The target is the IIA component of a fructose-subfamily PTS system from Lactobacillales.

Target sequence: MNVQENKLVIKKENIIYGLKAENMNEVIDKLSKCLYENKDIDNVEKFKEAVYNREAEVPTSIGKGVAIPHGKSSIVNNSTVALGVLESYIPWGEESEDEVKFVFLIAIKDADEPEKHLRILANLSANLMNDNFVAEFKSAENKEEIFNVINNFNKD

Starting antibody Fv, with heavy (HC) and light (LC) chains each numbered sequentially: VH: QVQLQESGPGLVKPSETLSLTCTVSGGSMRDHYLSWVRQPPGKGLEWIGYIKNVSRTKYNPSLKSRLTISVDMSKSQFSLTLSSATAADTAVYYCARGGEGRIDYPPGYWGQGTLVTVSS VL: DIVMTQSPLSLPVTPGEPASISCRSSQSSDDLLLQIGRAWYLQKPGQSPQLLIYLLFYRASGVPDRFSGSGSGTDFTLKISRVEAEDVGVYYCMQYMHVPLTFGQGTRLEIK

The predicted pose of the binder on its target:
């Protein structure tokens, strides 16, 4: 995670706008590969295992078309987020009743300072429950617009 | 202003079904988490379960085999039934309305609570 | 089940002084949702619970800024920077991400 000024900053290269996927596993696979290509993680399959193990405890869909799958692993080089904006809504796993279009895949480094990252994640989560933010987020039509909404939105 | 009111019998005999209804006024039930929480006299809070959008339920596993939560949208009500009541079910029962997503789940609107005693 | 253990169980405080209530989860988890999925309630004498804090850090509408939440991992804290007479009651922490949703056993705050 980029934590400058206690705000979530998602690198533009970690955004996939128009991600084609039919299920949760495809989304996690494509976003994990994106993190790998950008050198944020060292091992796609080990990271995916951490994410699936966490997801099996409780689904990470949070409503309003959003999911926040995450994994903590020794192969994460930098705590960071990949964002997938799907072409269409999909069911988020077999046991969730939520449909999802916006996926924030969060990679957590084992040794990171935990409260600071939690504050940033809580801030993102609070904004995602704000209807004005969600409206701007959902109205974005390309990667640049999504990047700007996420990284420039300042809502308490 | 959103208001919740519990109603139902205050006395239930052992082995009978505990039934309560929550009437919601001044706001919508749709898209919100609708919860039941109980508090035995002099003790802490225990989550019973919730329902969202008429059919999405989650129940405390300790109660799940005896528990049903349901919604009547036409009456602006949601209800709790707990079959095979025992003395351990004696508590103040609260209904509550939470947010629209899991991350803002925690109820901000609560009923006054109603004491249900399970006794011969 | 995630057991939430509060400390202290009884907290006498002089008005104007700070207060701090700890809540510890029974399970260590890398689950970020579990960690931010924390709430604090105040139950004033004879009243229903009132939401103070959600998402670990966020004050509910109308809650004074003297209340704040913090924590990570298994250890979470509610702080009151200056206790007022209206703050008397029982405080409950809650986790709301894993079924069953669970509350701590409560901390009774009283004015000395």
């Amino acid at each position: 995670m980029n934590v400058q000024e206690n705000k979530l900053v998602i690198k533009k290269e970690n955004i996939i706008y128009g991600l084609k996927a039919e299920n949760m596993n495809e989304v996690i696979d494509k976003l994990s590969k994106c993190l790998y290509e950008n050198k944020d993680i060292d091992n796609v399959e080990k990271f995916k295992e951490a994410v699936y193990n966490r997801e099996a405890e409780v689904p990470t869909s949070i409503g309003k078309g959003v999911a926040i799958p995450h994994g903590k692993s020794s192969i994460v080089n930098n705590s960071t987020v990949a964002l997938g904006v799907l072409e269409s809504y999909i069911p988020w796993g077999e046991e969730s009743e939520d449909e999802v279009k916006f996926v924030f895949l969060i990679a957590i480094k084992d040794a990171d300072e935990p409260e600071k990252h939690l504050r940033i994640l809580a801030n993102l989560s609070a904004n995602l429950m704000n209807d004005n933010f969600v409206a701007e987020f959902k109205s974005a039509e390309n990667k640049e617009e999504i990047f700007n909404v996420i990284n420039n939105f300042n809502k308490d | 202003q959103v208001q919740l009111q519990e109603s139902g019998p205050g006395l239930v005999k052992p082995s009978e079904t505990l039934s309560l209804t929550c009437t919601v006024s001044g706001g919508s039930m749709r898209d919100h988490y609708l919860s039941w929480v109980r508090q035995p006299p002099g003790k802490g809070l225990e989550w019973i379960g919730y329902i969202k959008n008429v059919s999405r339920t989650k129940y405390n596993p300790s109660l799940k085999s005896r528990l049903t939560i349901s919604v009547d949208m036409s009456k602006s009500q949601f209800s709790l039934t707990l079959s095979s009541a025992t003395a351990a079910d004696t508590a103040v029962y609260y209904c509550a309305r939470g947010g629209e997503g899991r991350i803002d789940y925690p109820p901000g609107y609560w009923g006054q609570g109603t004491l249900v005693t399970v006794s011969s | 089940d995630i057991v939430m253990t509060q400390s202290p169980l009884s907290l006498p405080v002089t008005p104007g002084e700070p207060a701090s209530i700890s809540c510890r989860s029974s399970q260590s988890s890398d689950d970020l949702l579990l960690q931010i999925g924390r709430a604090w309630y105040l139950q004033k004498p004879g009243q229903s619970p009132q939401l103070l804090i959600y998402l670990l850090f966020y004050r509910a509408s109308g809650v004074p800024d003297r209340f704040s939440g913090s924590g990570s991992g298994t250890d979470f804290t509610l702080k009151i920077s200056r206790v007022e007479a209206e703050d008397v009651g029982v405080y409950y922490c809650m986790q709301y991400m894993h079924v069953p949703l669970t509350f701590g056993q409560g901390t009774r705050l009283e004015i000395k």

All structures and binding effects here are computed predictions, not experimental measurements.

LC Leu33 packs against target Thr60, Ile62 and Ile68, and LC Leu56 against target Leu118. Does LC L33I+L56T weaken or strengthen the predicted association? It does neither, and the starting design remains the incumbent. Ile33 keeps two of its partners while Thr56 loses contact, suggesting that Leu56 contributes little.

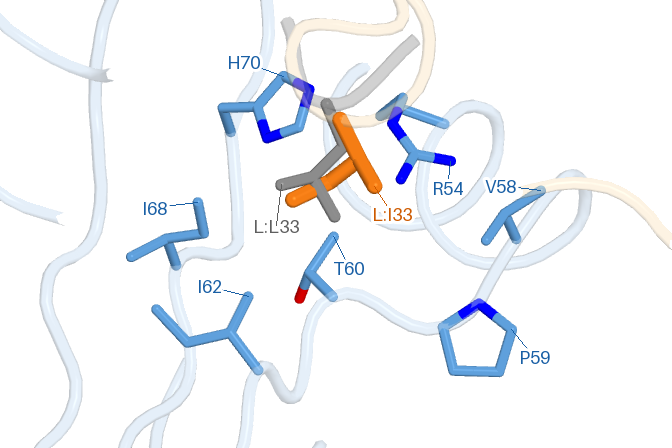
LC L33I near target Thr60, Ile62 and Ile68, with the old side chain gray, the new one orange and the target blue. Only one of the repeated predictions is pictured each time, with dashes for its possible hydrogen bonds; the description keeps to bonds found in a majority of the models.

HC Arg102 hydrogen-bonds to the backbone of target Pro59, Ser61 and Ile62. LC Asp31 pairs with target Arg54, while LC Phe57 and Tyr58 lie along the target helix around Ala122. Is HC R102L + LC D31Y+F57K+Y58V a better binder than the incumbent? No, it is predicted to be far worse. Leu102 only packs on Ile62, the Arg54 salt bridge disappears, Lys57 and Val58 merely graze the helix, and the binder shifts. Polar anchoring and aromatic packing vanish together, so either could be responsible.

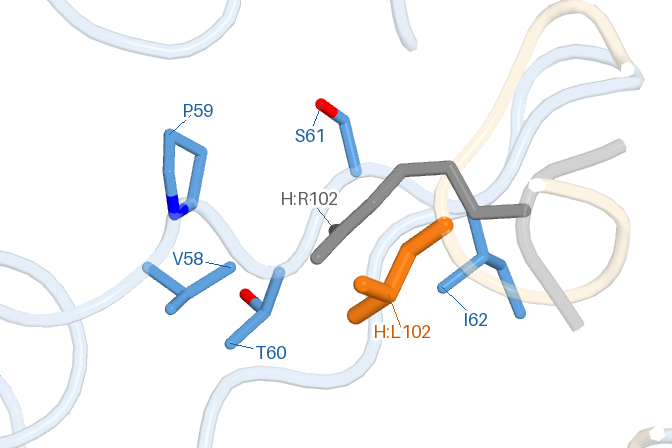
HC R102L beside target Pro59, Ser61 and Ile62.

LC Leu32 nestles among target His70, Ile108, Leu118 and Leu121, hydrogen-bonding to His70 through its backbone; LC Leu33 covers target Thr60, Ile62 and Ile68. Is binding preserved in LC L32V+L33T? No, predicted binding is reduced. Val32 keeps the packing partners but loses the hydrogen bond, and Thr33 packs only on His70. Shorter side chains probably fill this hydrophobic surface less well.

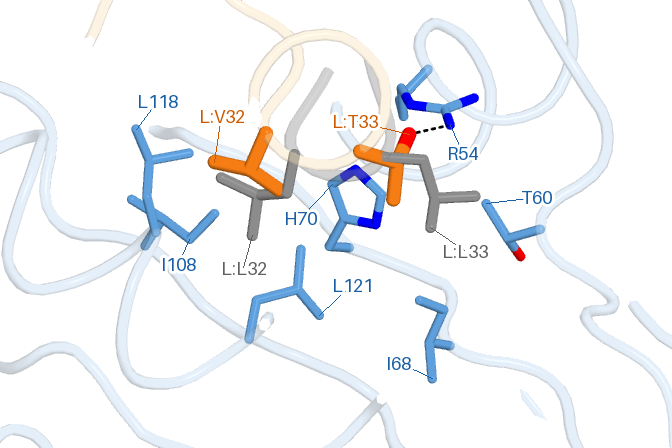
LC L32V+L33T near target Thr60, His70 and Leu118.

HC Gly101 brushes target Ile62 and Met129, and HC Tyr105 has no steady contact. How would you describe the impact of HC G101L+Y105R? Positive in the prediction, and this design becomes the incumbent. Leu101 packs against target Gly63, Lys64, Leu128 and Met129, while Arg105 makes no lasting contact. Covering more nonpolar surface is the likely benefit, though neither replacement is tried alone.

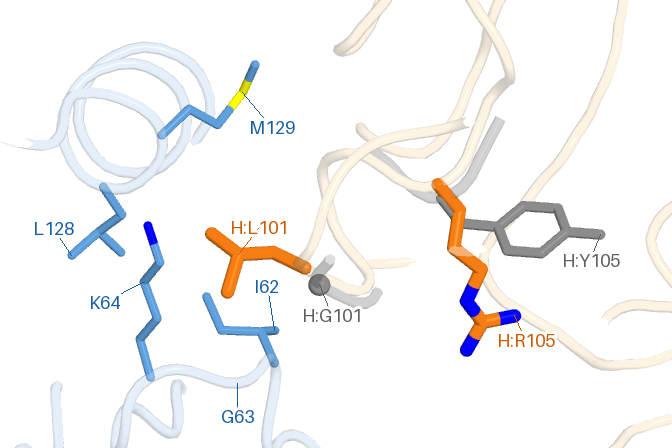
HC G101L+Y105R with target Lys64, Leu128 and Met129.

HC Glu100 grazes target Lys64, and LC Ser29 has no steady partner. What does HC E100Q + LC S29T do to affinity? Predicted affinity is about unchanged, so the incumbent stays. Gln100 still grazes Lys64, and Thr29 gains a hydrogen bond to target Glu57, which may be too exposed to water to add much.

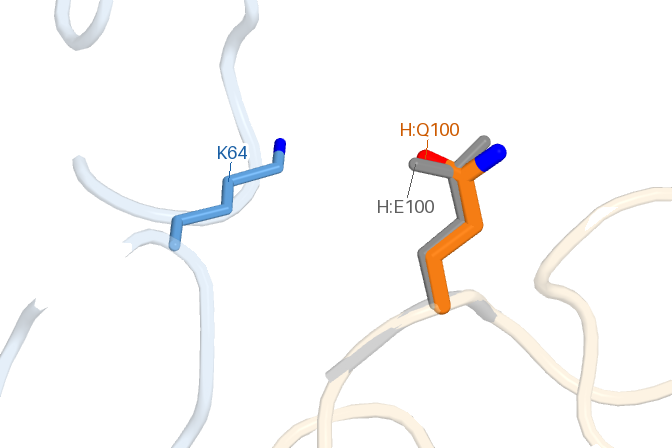
HC E100Q beside target Lys64.

HC Ile103 packs on target Ile62, Ser125 and Met129, and LC Leu55 on target Ser125 and Ala126. Does HC I103V + LC L55R weaken or strengthen the association? It is predicted to weaken it. Arg55 hydrogen-bonds to the backbone of target Ala122, but Val103 makes only glancing contacts, and the Arg54 salt bridge is lost. The new bond apparently cannot offset those losses.

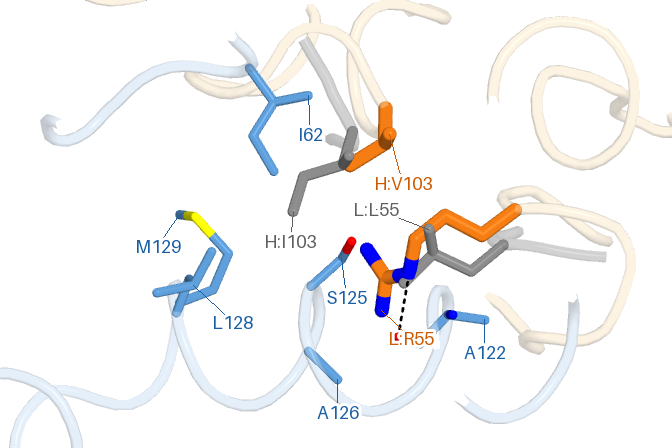
LC L55R and HC I103V near target Ile62, Ala122 and Ser125.

HC Arg102 grips the target's Pro59–Ile62 loop, and LC Phe57 packs on target Glu115, Leu118, Arg119 and Ala122. LC Asp30 lightly touches target Arg54, His70 and Lys72, as LC Leu56 does target Leu118. Would you agree that HC R102D + LC D30E+L56Y+F57V beats the incumbent? Disagree; it is modelled to bind worse. Tyr56 gains helix contacts and Glu30 changes little, but Asp102 loses the Pro59 and Ser61 bonds and Val57 scarcely reaches the helix. Those losses probably dominate.

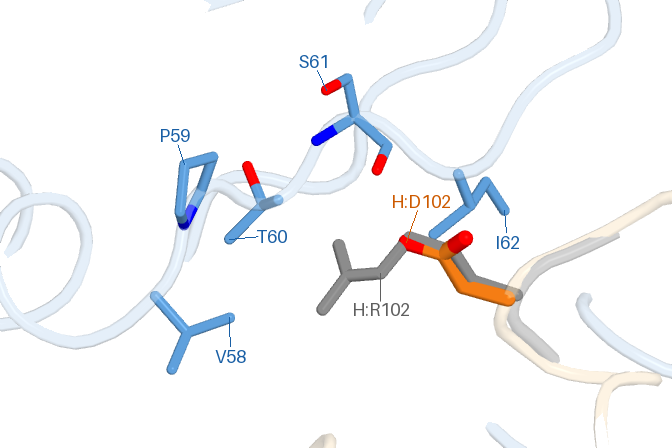
HC R102D beside target Pro59, Ser61 and Ile62.

HC Arg56 pairs with target Glu97, HC Asp104 touches target Met129, LC Asp31 pairs with target Arg54, and LC Leu32 fills its hydrophobic pocket. Does binding survive HC R56G+D104L + LC D31E+L32D? Predicted binding is greatly reduced. Glu31 keeps its salt bridge and Leu104 adds target Ser125, but Gly56 loses contact and Asp32 retains only target Leu118. Putting a charge in a nonpolar pocket is probably costly, on top of the lost Glu97 pairing.

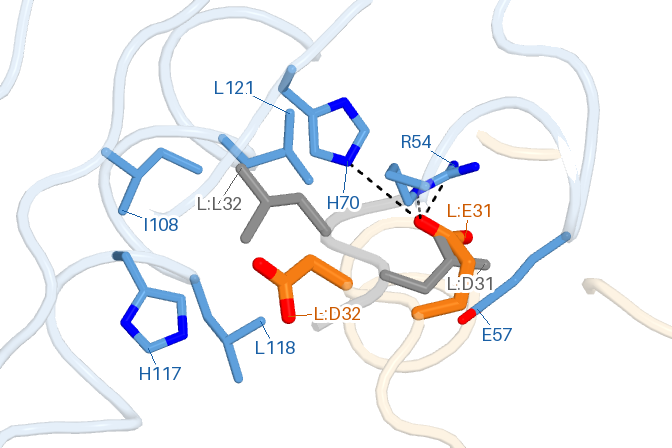
LC L32D+D31E near target Arg54, His70 and Leu118.

HC Ser55, HC Pro106 and LC Ser29 have no steady target contacts, while HC Glu100 brushes target Lys64. What is the impact of HC S55D+E100Q+P106H + LC S29T? Most likely positive: predicted binding improves, making this the incumbent. Gln100 still brushes Lys64 and the others have no steady partners, so the contacts do not explain the gain. Since HC E100Q + LC S29T was neutral, Asp55 or His106 probably matters, perhaps only in combination.

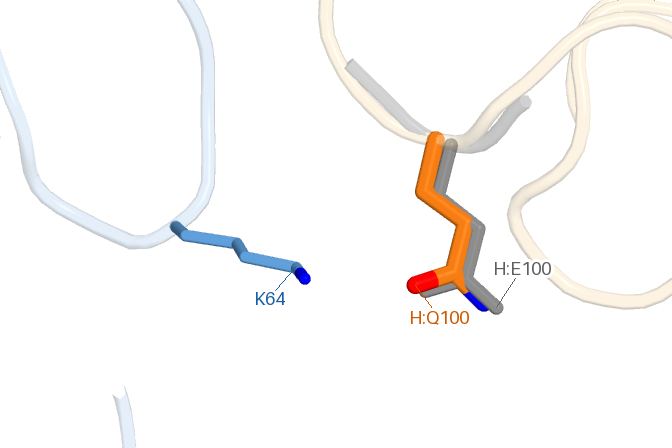
HC E100Q next to target Lys64.

LC Leu33 now packs only on target Thr60, and LC Tyr58 on target Ala122 and Ala126. What does LC L33W+Y58Q do to affinity? It lowers predicted affinity sharply. Trp33 reaches target Ile62, Ile68, His70 and Leu121 as well, but LC Leu32 loses its hydrogen bond and Gln58 keeps only Ala126. The bulky ring may displace its neighbours while helix coverage shrinks.

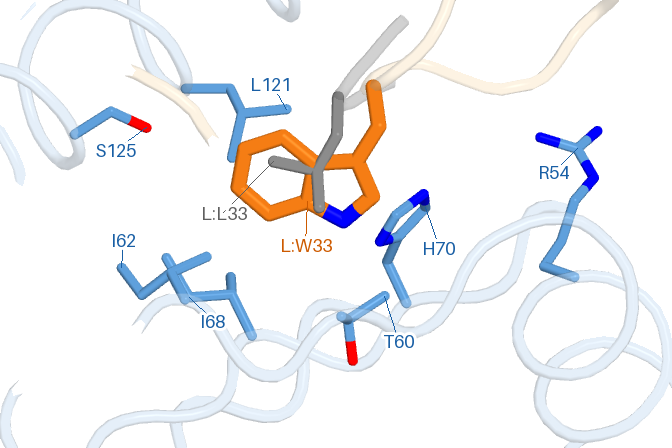
LC L33W among target Thr60, Ile62, Ile68 and His70.

LC Leu33 rests on target Thr60, and LC Gln35 on target Leu118. Does LC L33F+Q35E weaken or strengthen the association? The prediction is a weaker one. Phe33 adds target Ile62, Ile68 and Leu121, but HC Arg102 stops packing on Ile62, and Glu35 sets a charge against Leu118. Either crowding or that charge could be the cause.

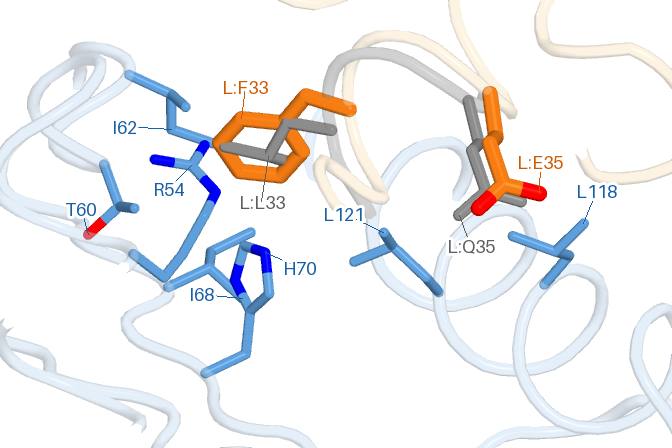
LC L33F+Q35E near target Thr60, Ile62 and Leu118.

HC Arg102 holds the target loop, and LC Asp30 skims target Arg54, His70 and Lys72. LC Ile36 packs on target Leu118, Leu121 and Ala122, and LC Leu55 on target Ser125 and Ala126. Is HC R102S + LC D30Q+I36Y+L55K better than the incumbent? No, its computed binding is far worse. Ser102 hydrogen-bonds to target Asp98, Tyr36 and Lys55 to Ser125, and Gln30 packs on Lys72. These seem poor substitutes for the lost Pro59 and Ser61 bonds and helix packing.

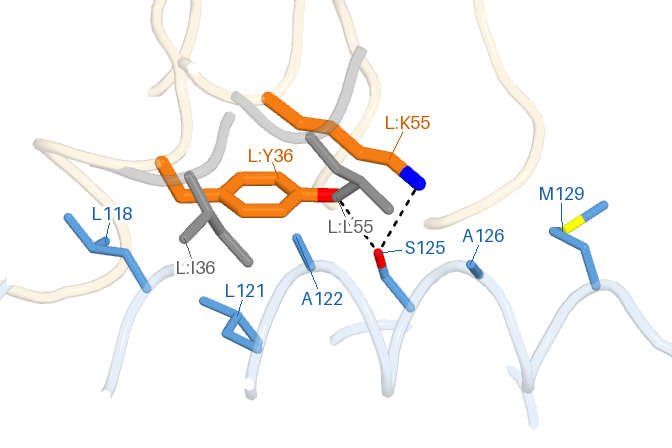
LC I36Y+L55K along target Leu121, Ala122 and Ser125.

HC Ile103 contacts target Ile62 and Ser125, and LC Leu32 occupies the pocket by target His70. LC Asp30 grazes target Arg54, His70 and Lys72, and LC Arg59 target Met1. Is binding preserved in HC I103F + LC D30E+L32F+R59H? No, it is expected to fall steeply. Phe103 adds target Leu128 and Met129, Glu30 pairs with Arg54, and His59 loses contact. Phe32 loses His70, however, and HC Arg102 lets go of Ile62, suggesting that the larger rings disturb the fit.

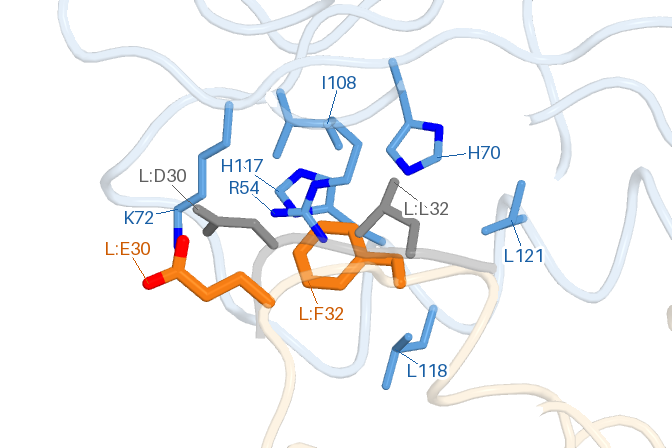
LC L32F+D30E near target Arg54, His70 and Leu118.

HC Arg56 forms salt bridges with target Glu97 and Asp98, and LC Leu32 bonds to target His70. LC Leu56 brushes target Leu118, and LC Tyr58 covers target Ala122 and Ala126. How would you describe the impact of HC R56Y + LC L32M+L56T+Y58F? Negative, according to the prediction. Phe58 keeps its packing and Thr56 loses contact, while Met32 fills the pocket without the His70 bond. HC Tyr56 cannot form salt bridges, so lost polar anchors are the likely cause.

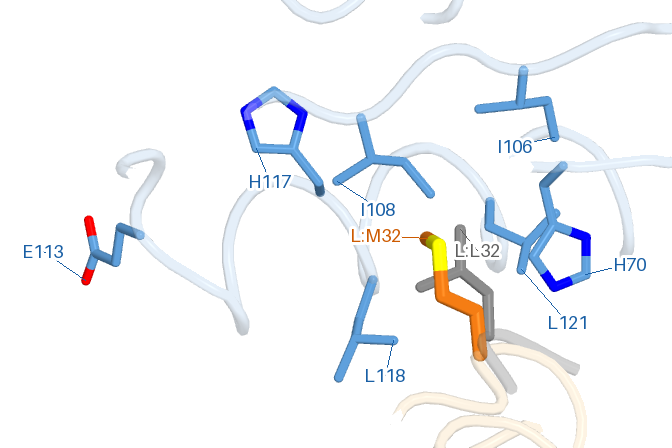
LC L32M among target His70, Ile108 and Leu118.

HC Arg102 bonds to target Pro59, Ser61 and Ile62, while LC Asp30 only skims the target around Lys72. What does HC R102E + LC D30Q do to affinity? Predicted affinity drops sharply. Gln30 remains peripheral, whereas Glu102 keeps only the backbone bond to Ile62 and sits near target Asp98. Lost hydrogen bonds and charge repulsion probably explain the drop.

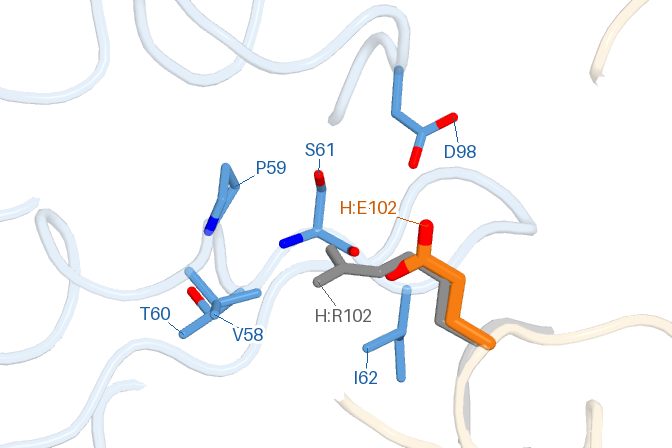
HC R102E near target Pro59, Ser61 and Asp98.

The best design carries HC S55D+E100Q+G101L+Y105R+P106H + LC S29T and is predicted to bind far better than the start, with a confidently modelled interface.

Final sequence: VH: QVQLQESGPGLVKPSETLSLTCTVSGGSMRDHYLSWVRQPPGKGLEWIGYIKNVDRTKYNPSLKSRLTISVDMSKSQFSLTLSSATAADTAVYYCARGGQLRIDRHPGYWGQGTLVTVSS VL: DIVMTQSPLSLPVTPGEPASISCRSSQSTDDLLLQIGRAWYLQKPGQSPQLLIYLLFYRASGVPDRFSGSGSGTDFTLKISRVEAEDVGVYYCMQYMHVPLTFGQGTRLEIK

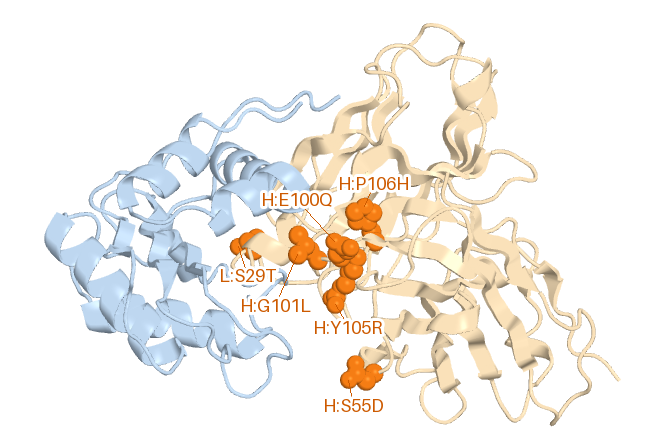
The final complex, with the target pale blue, the binder pale orange and the changed side chains as orange spheres.

The predictions favor arginine at HC 102 for the target's Pro59–Ile62 backbone, arginine at HC 56 for target Glu97 and Asp98, and an acid at LC 31 for target Arg54. They favor leucine at LC 32, whose backbone bonds to target His70, and mid-sized aliphatic side chains at HC 101 and 103 and LC 33, 36 and 55. Aromatics at LC 57 and 58 suit the target helix around Ala122.

Although these preferences come from combined replacements, the predictions argue against replacing HC Arg102, charging the hydrophobic contacts, or putting large rings at LC 32 and 33, where extra contacts come with the loss of existing ones.